Researcher: The target is CutA, a periplasmic divalent cation tolerance protein from Cytophagales, and the binder is a nanobody.

Target sequence: MVLIYVSLQKDAQASDVAELLLKSRLANHINIIHNIECMVYENDQITRSSETILLIKTKALLYKQIEEKLLNLQLQPAPKIFSAPMTQIEADYHDYLLKDTIKV

Starting nanobody: QVQLVESGGGLVQPGGSLRLSCAASGFTVSDILTNWYRQVPGQGLEWVTSIFRSGDTNYADSVKGRFTVSRDNPKSTVSLQMNSLKPEDTGVYYCMALDFNRNGRDHWGQGTQVTVSS

Predicted starting complex, target first:
């Protein structure tokens, strides 16, 4: 199981992205976190912006399919994507997250 | 059955304008993510613009500021207004809907020819 972190610059696009992934059965559960403040040090300045985050909880073997689908959506700017292993998961939640996802 | 039909292509001089239309049947256009692609001679298929269900839009750098995508929900159409046309814009323009049903399947129209030349 992995947690996939996806950062989008345009909040208004997040619902379509999440629904496409769910309807493709690439994941069963996606959290959308709106209005995340992003602060960056660059060129001797601190800049502030807003981001929207998708937290996608699914099978590790589906990561590449999710990455490809996201990159093919032509999101602008390109989404920032990484994954982290979920090392411990409560048993009923584990079964829930796997339900109705693409078998690998 | 779902179907997408493009129209509005034609011959235009450089600097001119065209308005393409994509008529959607079997969908509600407010429930799909619609894209415009073009096949440019000597190049592969190139993404041009997208309109999301929210109405938010993205544009390829090559068309930004010259092209405007819009949606008319009562008419079940998506339109592409193309201004300040260049010879490089010549190609076959396709609309494509991303189906939010199972598998995220693409639905493509047949294309409409746009020719920009003196």
């Amino acid at each position: 199981m992995v947690l996939i972190y996806v950062s989008l610059q345009k909040d208004a696009q997040a619902s379509d992205v999440a629904e496409l992934l769910l309807k493709s059965r690439l994941a069963n559960h996606i959290n959308i976190i709106h209005n995340i403040e992003c602060m960056v040090y660059e060129n001797d300045q601190i800049t502030r912006s807003s981001e929207t985050i998708l937290l996608i909880k699914t099978k590790a073997l589906l990561y590449k399919q999710i990455e490809e689908k996201l990159l093919n959506l032509q999101l602008q700017p390109a989404p920032k994507i990484f994954s982290a292993p979920m090392t411990q998961i409560e048993a009923d939640y584990h079964d829930y997250l796997l339900k109705d996802t693409i078998k690998v | 059955q779902v179907q997408l039909v493009e129209s509005g292509g034609g011959l235009v001089q450089p600097g001119g304008s065209l308005r393409l239309s994509c008529a959607a049947s079997g969908f509600t256009v407010s429930d799909i993510l619609t894209n415009w692609y073009r096949q440019v001679p000597g190049q592969g298929l190139e993404w041009v613009t997208s309109i999301f269900r929210s109405g938010d839009t993205n544009y390829a750098d090559s068309v930004k500021g010259r092209f405007t995508v819009s949606r008319d929900n009562p008419k079940s159409t998506v339109s592409l207004q193309m201004n300040s046309l260049k010879p490089e814009d010549t190609g076959v323009y396709y609309c494509m809907a991303l189906d939010f049903n199972r598998n995220g399947r693409d639905h493509w129209g047949q294309g409409t020819q746009v020719t920009v030349s003196s």

Where is the site?

Modeller: It spans the target's helical residues Ala12, Gln13, Ser15, Asp16, Glu19, Leu20, Lys23, Ser24, Asn72 and Leu73, and loop residues Lys10, Gln74, Leu75 and Gln76. The nanobody, numbered sequentially, meets it mainly through CDR2, CDR3 and framework Trp47. All structures here are computed, and their implications for binding are estimates that no experiment has tested.

Researcher: Each step mutates the working design, our best nanobody so far. What about R102P/G104I in CDR3? Arg102 has no stable contact, and Gly104 grazes the target's Ser24 and Lys69.

Modeller: Computed binding goes down. Pro102 packs against the target's Lys23 and Ser24, but Ile104 finds no steady partner, and the binder's Phe100 loses its backbone hydrogen bond to Lys23. The pair may shift the loop.

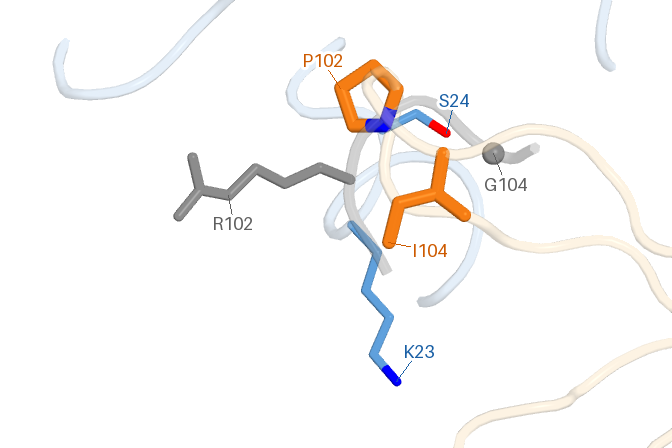
R102P/G104I near target Lys23 and Ser24, with the old binder overlaid on the new pose; old side chains are gray, new ones orange and target residues blue. Each close-up shows one of several predicted models, with close polar atoms joined by dashes; some don't hold up in repeat predictions, and the text doesn't count them.

Researcher: And N58S/N103D? In CDR2, Asn58 hydrogen-bonds to the target's Lys10, Gln13 and Gln74 backbone and packs against Gln76. Asn103 in CDR3 skims Lys23 and Ser24.

Modeller: Predicted affinity decreases sharply, and the binder's placement becomes uncertain. Serine is probably too short to bridge the partners of the asparagine amide, though Asp103 could contribute.

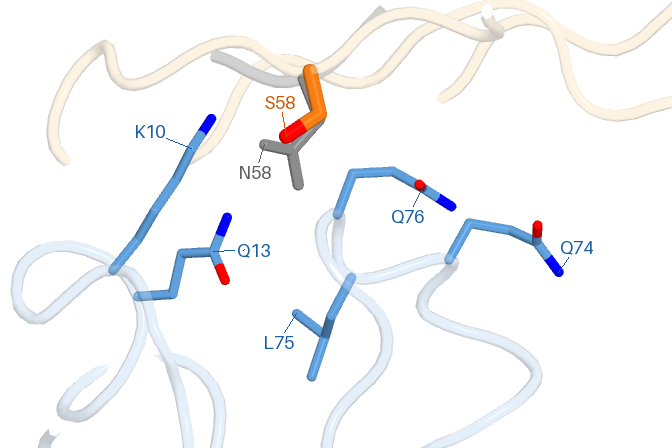
N58S with target Lys10, Gln13 and Gln74 to Gln76.

Researcher: What about N101S/G104I/D106E in CDR3? Asn101 brushes the target's Lys23, Gly104 lightly meets Ser24 and Lys69, and Asp106 has no regular partner.

Modeller: Computed binding goes up, and this becomes the working design. Ile104 now packs against the target's Leu20 and Lys23, while Ser101 and Glu106 gain no contacts. Covering leucine and lysine's hydrocarbon stem plausibly helps, but G104I made no such contact in the first step, so its neighbors seem to matter.

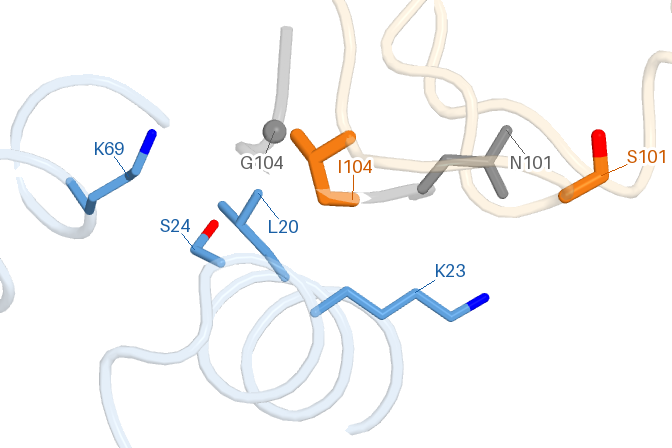
G104I and N101S with target Leu20, Lys23, Ser24 and Lys69.

Researcher: How does F52N/R53N/D56G fare in CDR2? Phe52 lies against the target's Gln13, Asp16 and Leu75. Arg53 forms salt bridges with Asp16 and Glu19, plus a backbone hydrogen bond to Asp16. Asp56 packs against Ala12 and Gln13, hydrogen-bonding to the latter.

Modeller: It is expected to hurt badly, and no reliable pose emerges. An aromatic ring, a positive charge and a hydrogen-bonding side chain go together, so their shares cannot be separated.

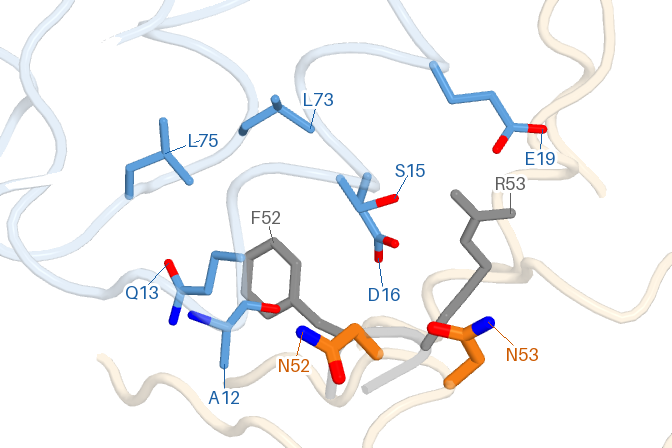
F52N and R53N, overlaid on the earlier pose, near target Gln13, Asp16, Glu19 and Leu75.

Researcher: Take F52M/R53F/I104V. Phe52 and Arg53 have those same contacts, and Ile104 covers the target's Leu20 and Lys23.

Modeller: That is computed to be strongly unfavorable, with no dependable binding geometry. Phenylalanine cannot replace arginine's charge beside two target carboxylates, a likely cost on top of any packing lost at 52 and 104.

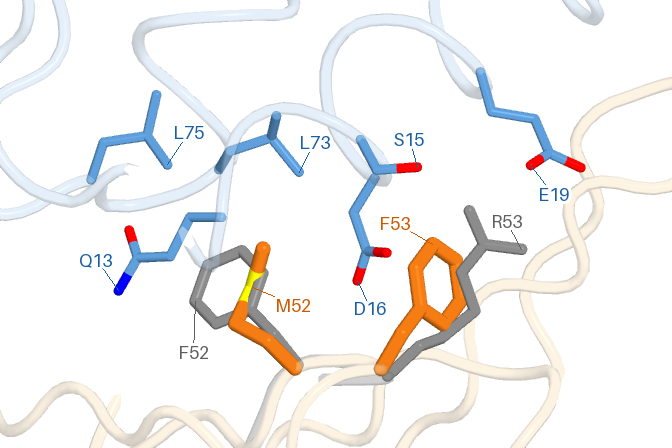
R53F and F52M, overlaid on the earlier pose, near target Gln13, Asp16, Glu19 and Leu75.

Researcher: What of F52L/R102Y? Phe52 rests on the target's Gln13, Asp16 and Leu75, while Arg102 now grazes Lys23.

Modeller: Predicted affinity decreases. Leu52 keeps the same partners and Tyr102 stays peripheral, but nearby contacts rearrange. The binder's Asp56 trades packing on Gln13 for a salt bridge to Lys10. Its Asn58 loses hydrogen bonds to Gln13 and the Gln74 backbone, instead reaching Leu75 and the Gln76 backbone. Leucine may support this network less well than a flat ring.

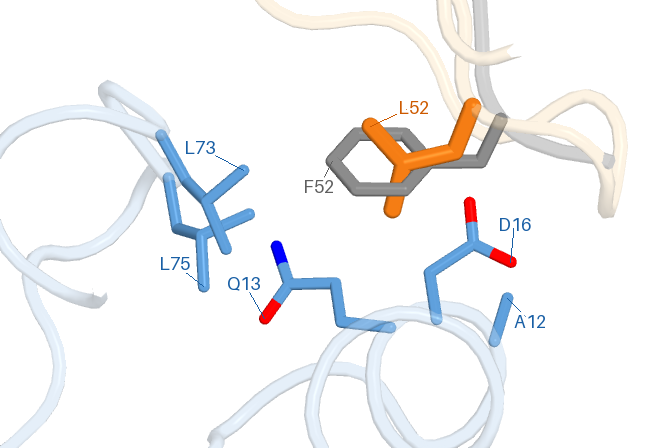
F52L with target Gln13, Asp16 and Leu75.

Researcher: Consider L33R/R53N/I104L. Leu33 in CDR1 just reaches the target's Asp16 and Leu73, Arg53 pairs with Asp16 and Glu19, and Ile104 lies on Leu20 and Lys23.

Modeller: Computed binding goes down steeply, and the pose is unresolved. Arginine at 33 apparently does not make up for removing it at 53, although the new arginine or Leu104 could itself be disruptive.

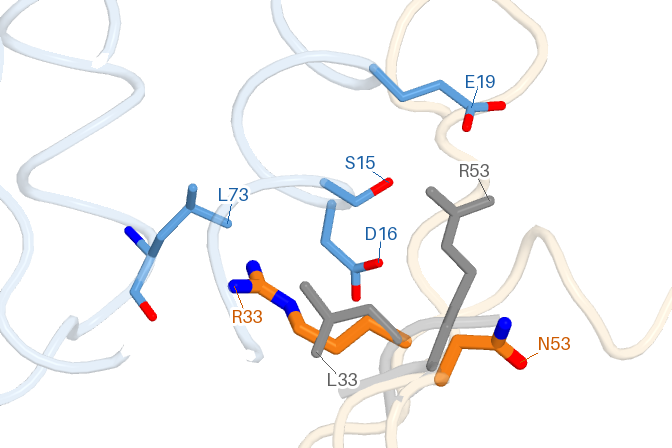
R53N and L33R, overlaid on the earlier pose, near target Asp16, Glu19 and Leu73.

Researcher: And I32A/R102P? Ile32 in CDR1 has no persistent target contact, and Arg102 only skims the target's Lys23.

Modeller: This pair is expected to help, and it joins the working design. Ala32 remains off the interface and Pro102 hardly touches Lys23, so contacts do not explain the gain. Proline might steady the loop, but it was also in the unfavorable first step, and neither mutation is tested alone.

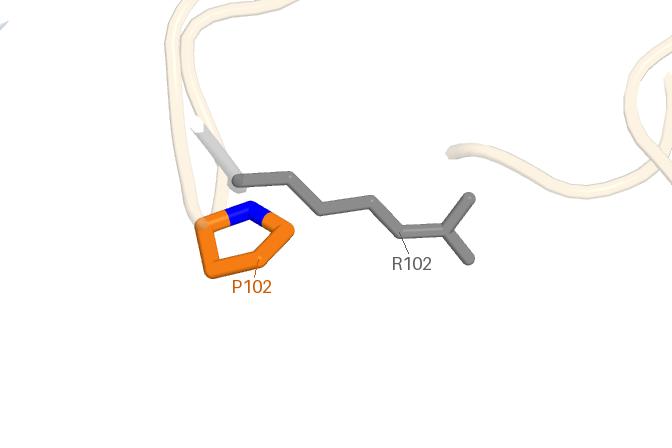
R102P, with no target residue close enough to draw.

Researcher: What happens with F100H/I104D? Phe100 packs against the target's Asp16, Glu19 and Leu20, with a backbone hydrogen bond to Lys23. Ile104 covers Leu20 and Lys23.

Modeller: Predicted affinity decreases greatly, leaving no trustworthy pose. Both replacements are more polar, which probably strips the target's Leu20 of much of its hydrophobic cover.

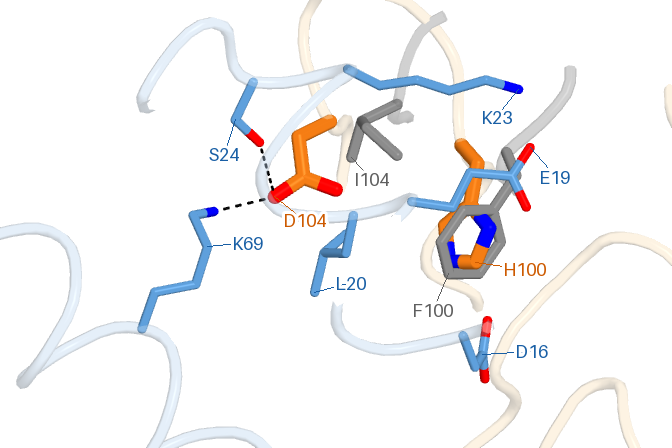
F100H and I104D with target Asp16, Glu19, Leu20 and Lys23.

Researcher: How about L33T/Y59F? Leu33 has glancing contact with the target's Asp16 and Leu73, as Tyr59 in CDR2 now has with Gln76.

Modeller: The combination is computed to be unfavorable. Thr33 hydrogen-bonds to the target's Asp16, and the Phe59 backbone to Gln76, so the contacts leave the decline unexplained. In general, a new hydrogen bond may only replace one made with water.

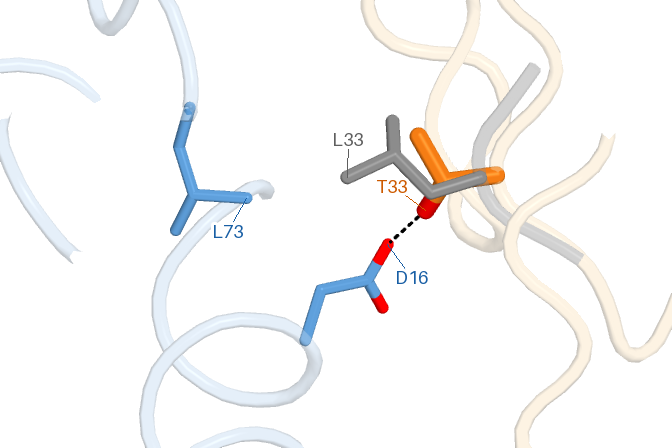
L33T with target Asp16 and Leu73.

Researcher: Take F52T/F100E/I104Q. Phe52 meets the target's Gln13, Asp16 and Leu75, Phe100 meets Asp16, Glu19, Leu20 and Lys23, and Ile104 shares the last two.

Modeller: Computed binding goes far down, and the binder cannot be placed with confidence. Hydrophobic packing is presumably lost in both loops, and Glu100 would bring negative charge toward the target's Asp16 and Glu19.

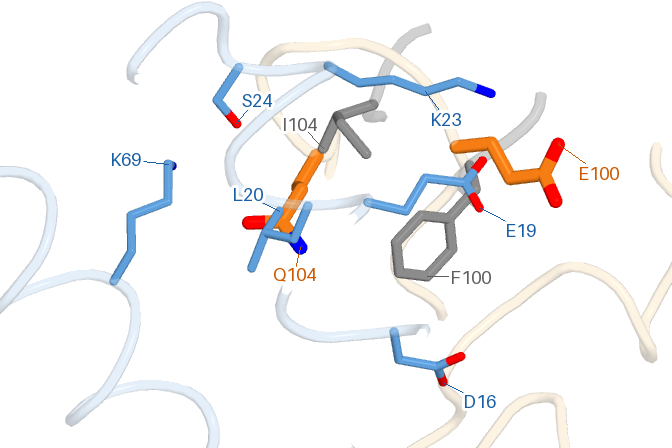
I104Q and F100E, overlaid on the earlier pose, near target Asp16, Glu19, Leu20 and Lys23.

Researcher: What about Y59Q/S101Y/P102W? Tyr59 brushes the target's Gln76, while Ser101 and Pro102 brush Lys23.

Modeller: These mutations are expected to hurt. The Trp102 backbone hydrogen-bonds to the target's Lys23, while Gln59 and Tyr101 remain marginal. The contacts show no clear cause, though the large rings find little to pack against.

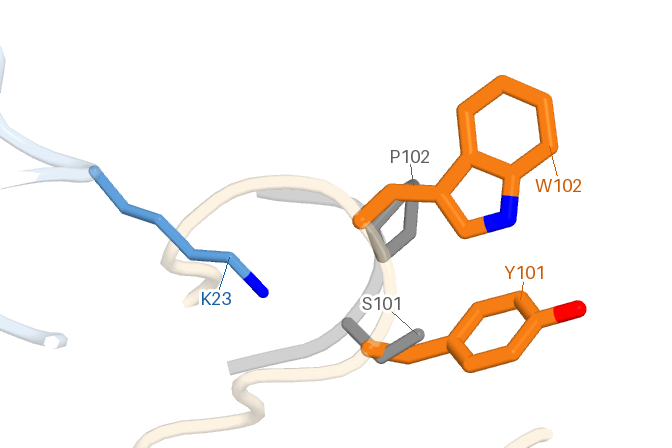
P102W and S101Y with target Lys23.

Researcher: And F52L/D56L? Phe52 sits against the target's Gln13, Asp16 and Leu75. Asp56 packs against Ala12 and Gln13 and hydrogen-bonds to Gln13.

Modeller: Predicted affinity decreases. Leu52 loses the target's Leu75, and Leu56 packs against Lys10, Ala12 and Gln13 without the hydrogen bond. The binder's Thr57 and Asn58 lose their bonds to Lys10, and its Ser54 stops packing on Ala12. There are gains: Leu33 packs on Asp16, and Arg53 and Asn58 bond to the target backbone at Ser15 and Gln76, respectively. These apparently do not repay the disturbed polar network.

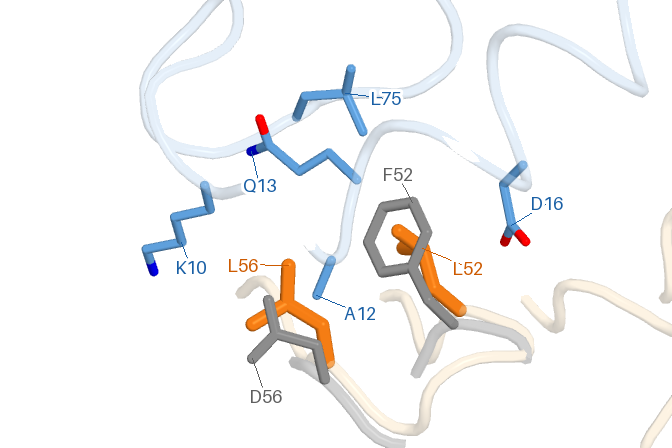
F52L and D56L with target Lys10, Ala12, Gln13, Asp16 and Leu75.

Researcher: What does F52A/F100Y do? Phe52 covers the target's Gln13, Asp16 and Leu75, and Phe100 covers Asp16, Glu19 and Leu20 while its backbone bonds to Lys23.

Modeller: It is computed to be highly unfavorable, with no convincing pose. Alanine probably leaves a gap where the ring was. Tyrosine's hydroxyl might also fit poorly, but this pair cannot establish that.

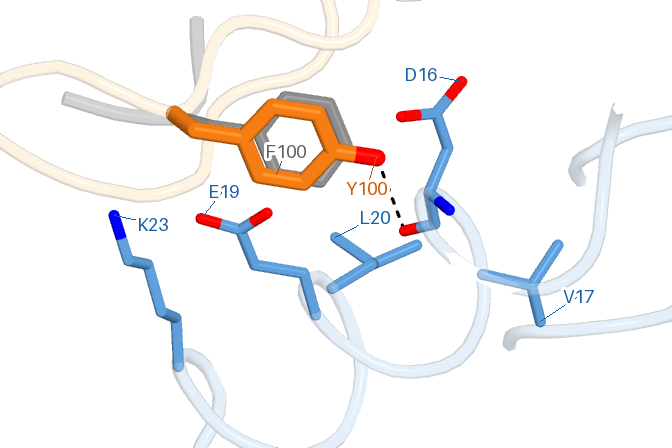
F100Y with target Asp16, Val17, Glu19, Leu20 and Lys23.

Researcher: Consider F52N/T57L/P102W. Phe52 packs against the target's Gln13, Asp16 and Leu75, the Thr57 backbone bonds to Lys10, and Pro102 grazes Lys23.

Modeller: Computed binding goes down a long way. Asn52 keeps the target's Asp16 and bonds to the Ala12 backbone, but loses Gln13 and Leu75, while the binder's Ser54 loses its own Ala12 bond. Leu57 retains the backbone bond, and Trp102 packs on Lys23. The binder's Asp56 gains a Lys10 salt bridge, and its Asn58 swaps Gln13 for the Gln76 backbone. Losing the ring is again a plausible cause.

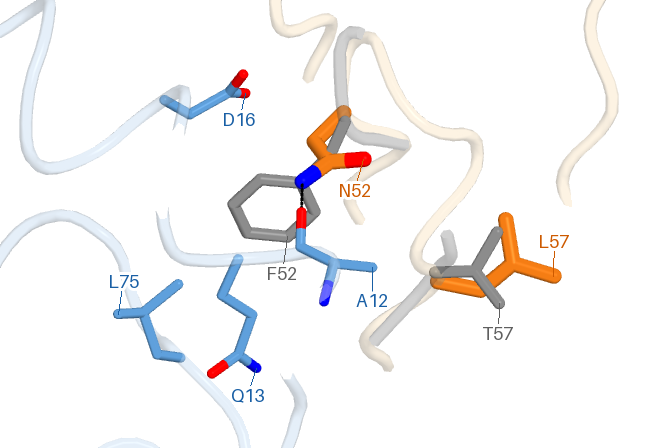
F52N and T57L with target Ala12, Gln13, Asp16 and Leu75.

Researcher: How does Y59E/L98D compare? Tyr59 skims the target's Gln76, and Leu98 in CDR3 packs against Leu20.

Modeller: It is expected to hurt. Asp98 still touches the target's Leu20 and adds a salt bridge to Lys23, while Glu59 remains peripheral. Shedding water from a carboxylate beside leucine may cost more than the salt bridge returns.

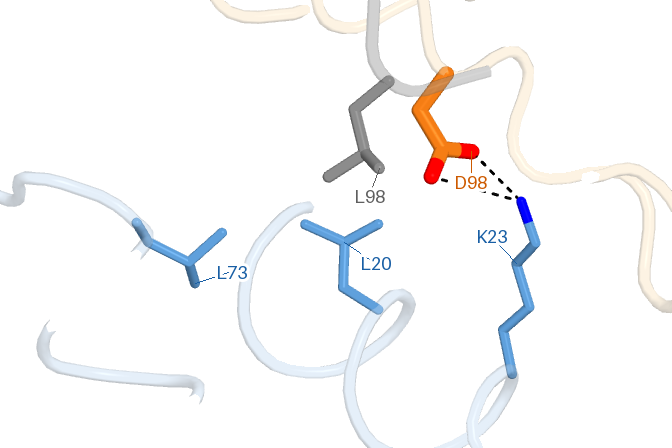
L98D with target Leu20, Lys23 and Leu73.

Researcher: What of F52M/D56N/N58Y? Phe52 meets the target's Gln13, Asp16 and Leu75, and Asp56 meets Ala12 and Gln13. Asn58 hydrogen-bonds to Lys10 and Gln13 and packs against Gln76.

Modeller: Predicted affinity decreases markedly, and the pose is indeterminate. All three original side chains contact the target's Gln13, so replacing them together probably undoes the fit around it.

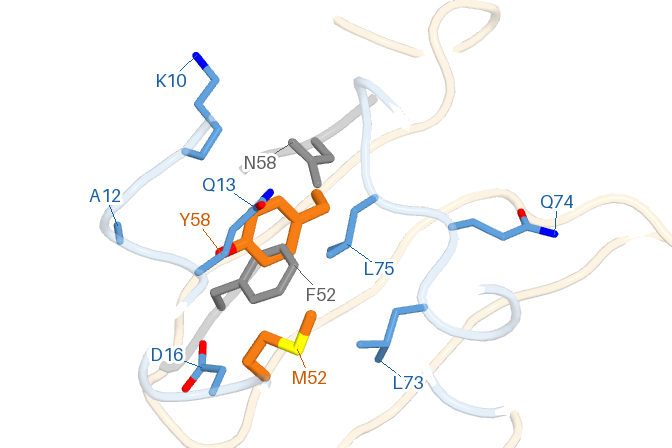
N58Y and F52M with target Lys10, Gln13, Asp16 and Leu75.

Researcher: And S50A/N58Y? Ser50 in CDR2 just reaches the target's Leu73, while Asn58 links Lys10, Gln13 and Gln76.

Modeller: This is expected to hurt severely, and no well-defined pose appears. Tyrosine is probably too bulky to reproduce the amide's hydrogen bonds, although Ala50 may contribute too.

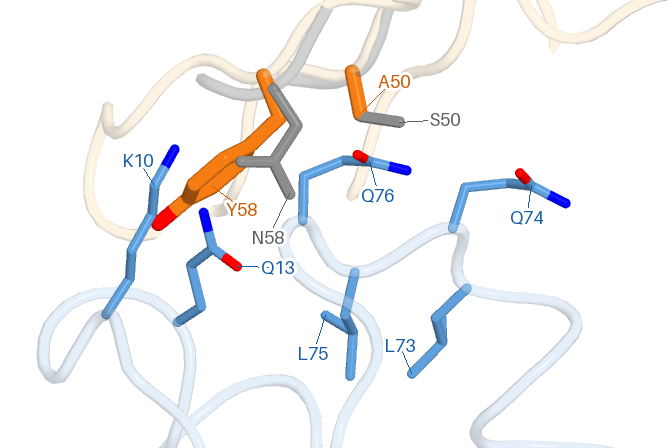
N58Y and S50A, overlaid on the earlier pose, near target Lys10, Gln13, Leu73 and Gln76.

Researcher: Which design comes out best overall?

Modeller: The one carrying I32A/N101S/R102P/G104I/D106E. Its computed binding is far better than the start's, and its modelled interface is confident.

Final nanobody: QVQLVESGGGLVQPGGSLRLSCAASGFTVSDALTNWYRQVPGQGLEWVTSIFRSGDTNYADSVKGRFTVSRDNPKSTVSLQMNSLKPEDTGVYYCMALDFSPNIREHWGQGTQVTVSS

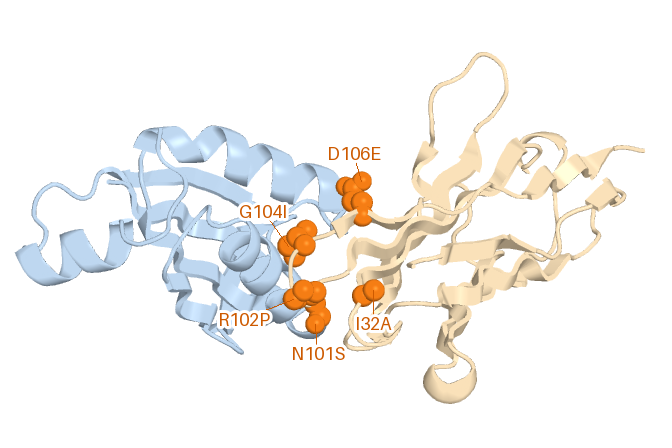
The final complex, with the target pale blue, the binder pale orange and side chains that differ from the start as orange spheres.

Researcher: So what does this target want from a binder?

Modeller: The predictions favor a precise CDR2 fit alongside hydrophobic CDR3 packing, though every step combines mutations, so individual roles are inferred. In CDR2, they favor Phe52's ring over the target's Gln13, Asp16 and Leu75, and Arg53's positive charge beside Asp16 and Glu19. The binder's small polar Ser54, Asp56 and Asn58, with the Thr57 backbone, supply hydrogen bonds around the target's Lys10, Ala12 and Gln13. Framework Trp47 packs against the target's Gln74 and Gln76.

In CDR3, they favor nonpolar Leu98, Phe100 and Ile104 around the target's Leu20, with Ile104 and the Phe100 backbone also engaging Lys23. They argue against replacing the ring at binder position 52, removing the charge at 53, shrinking or enlarging Asn58, or making the cover over Leu20 polar, even in exchange for a salt bridge.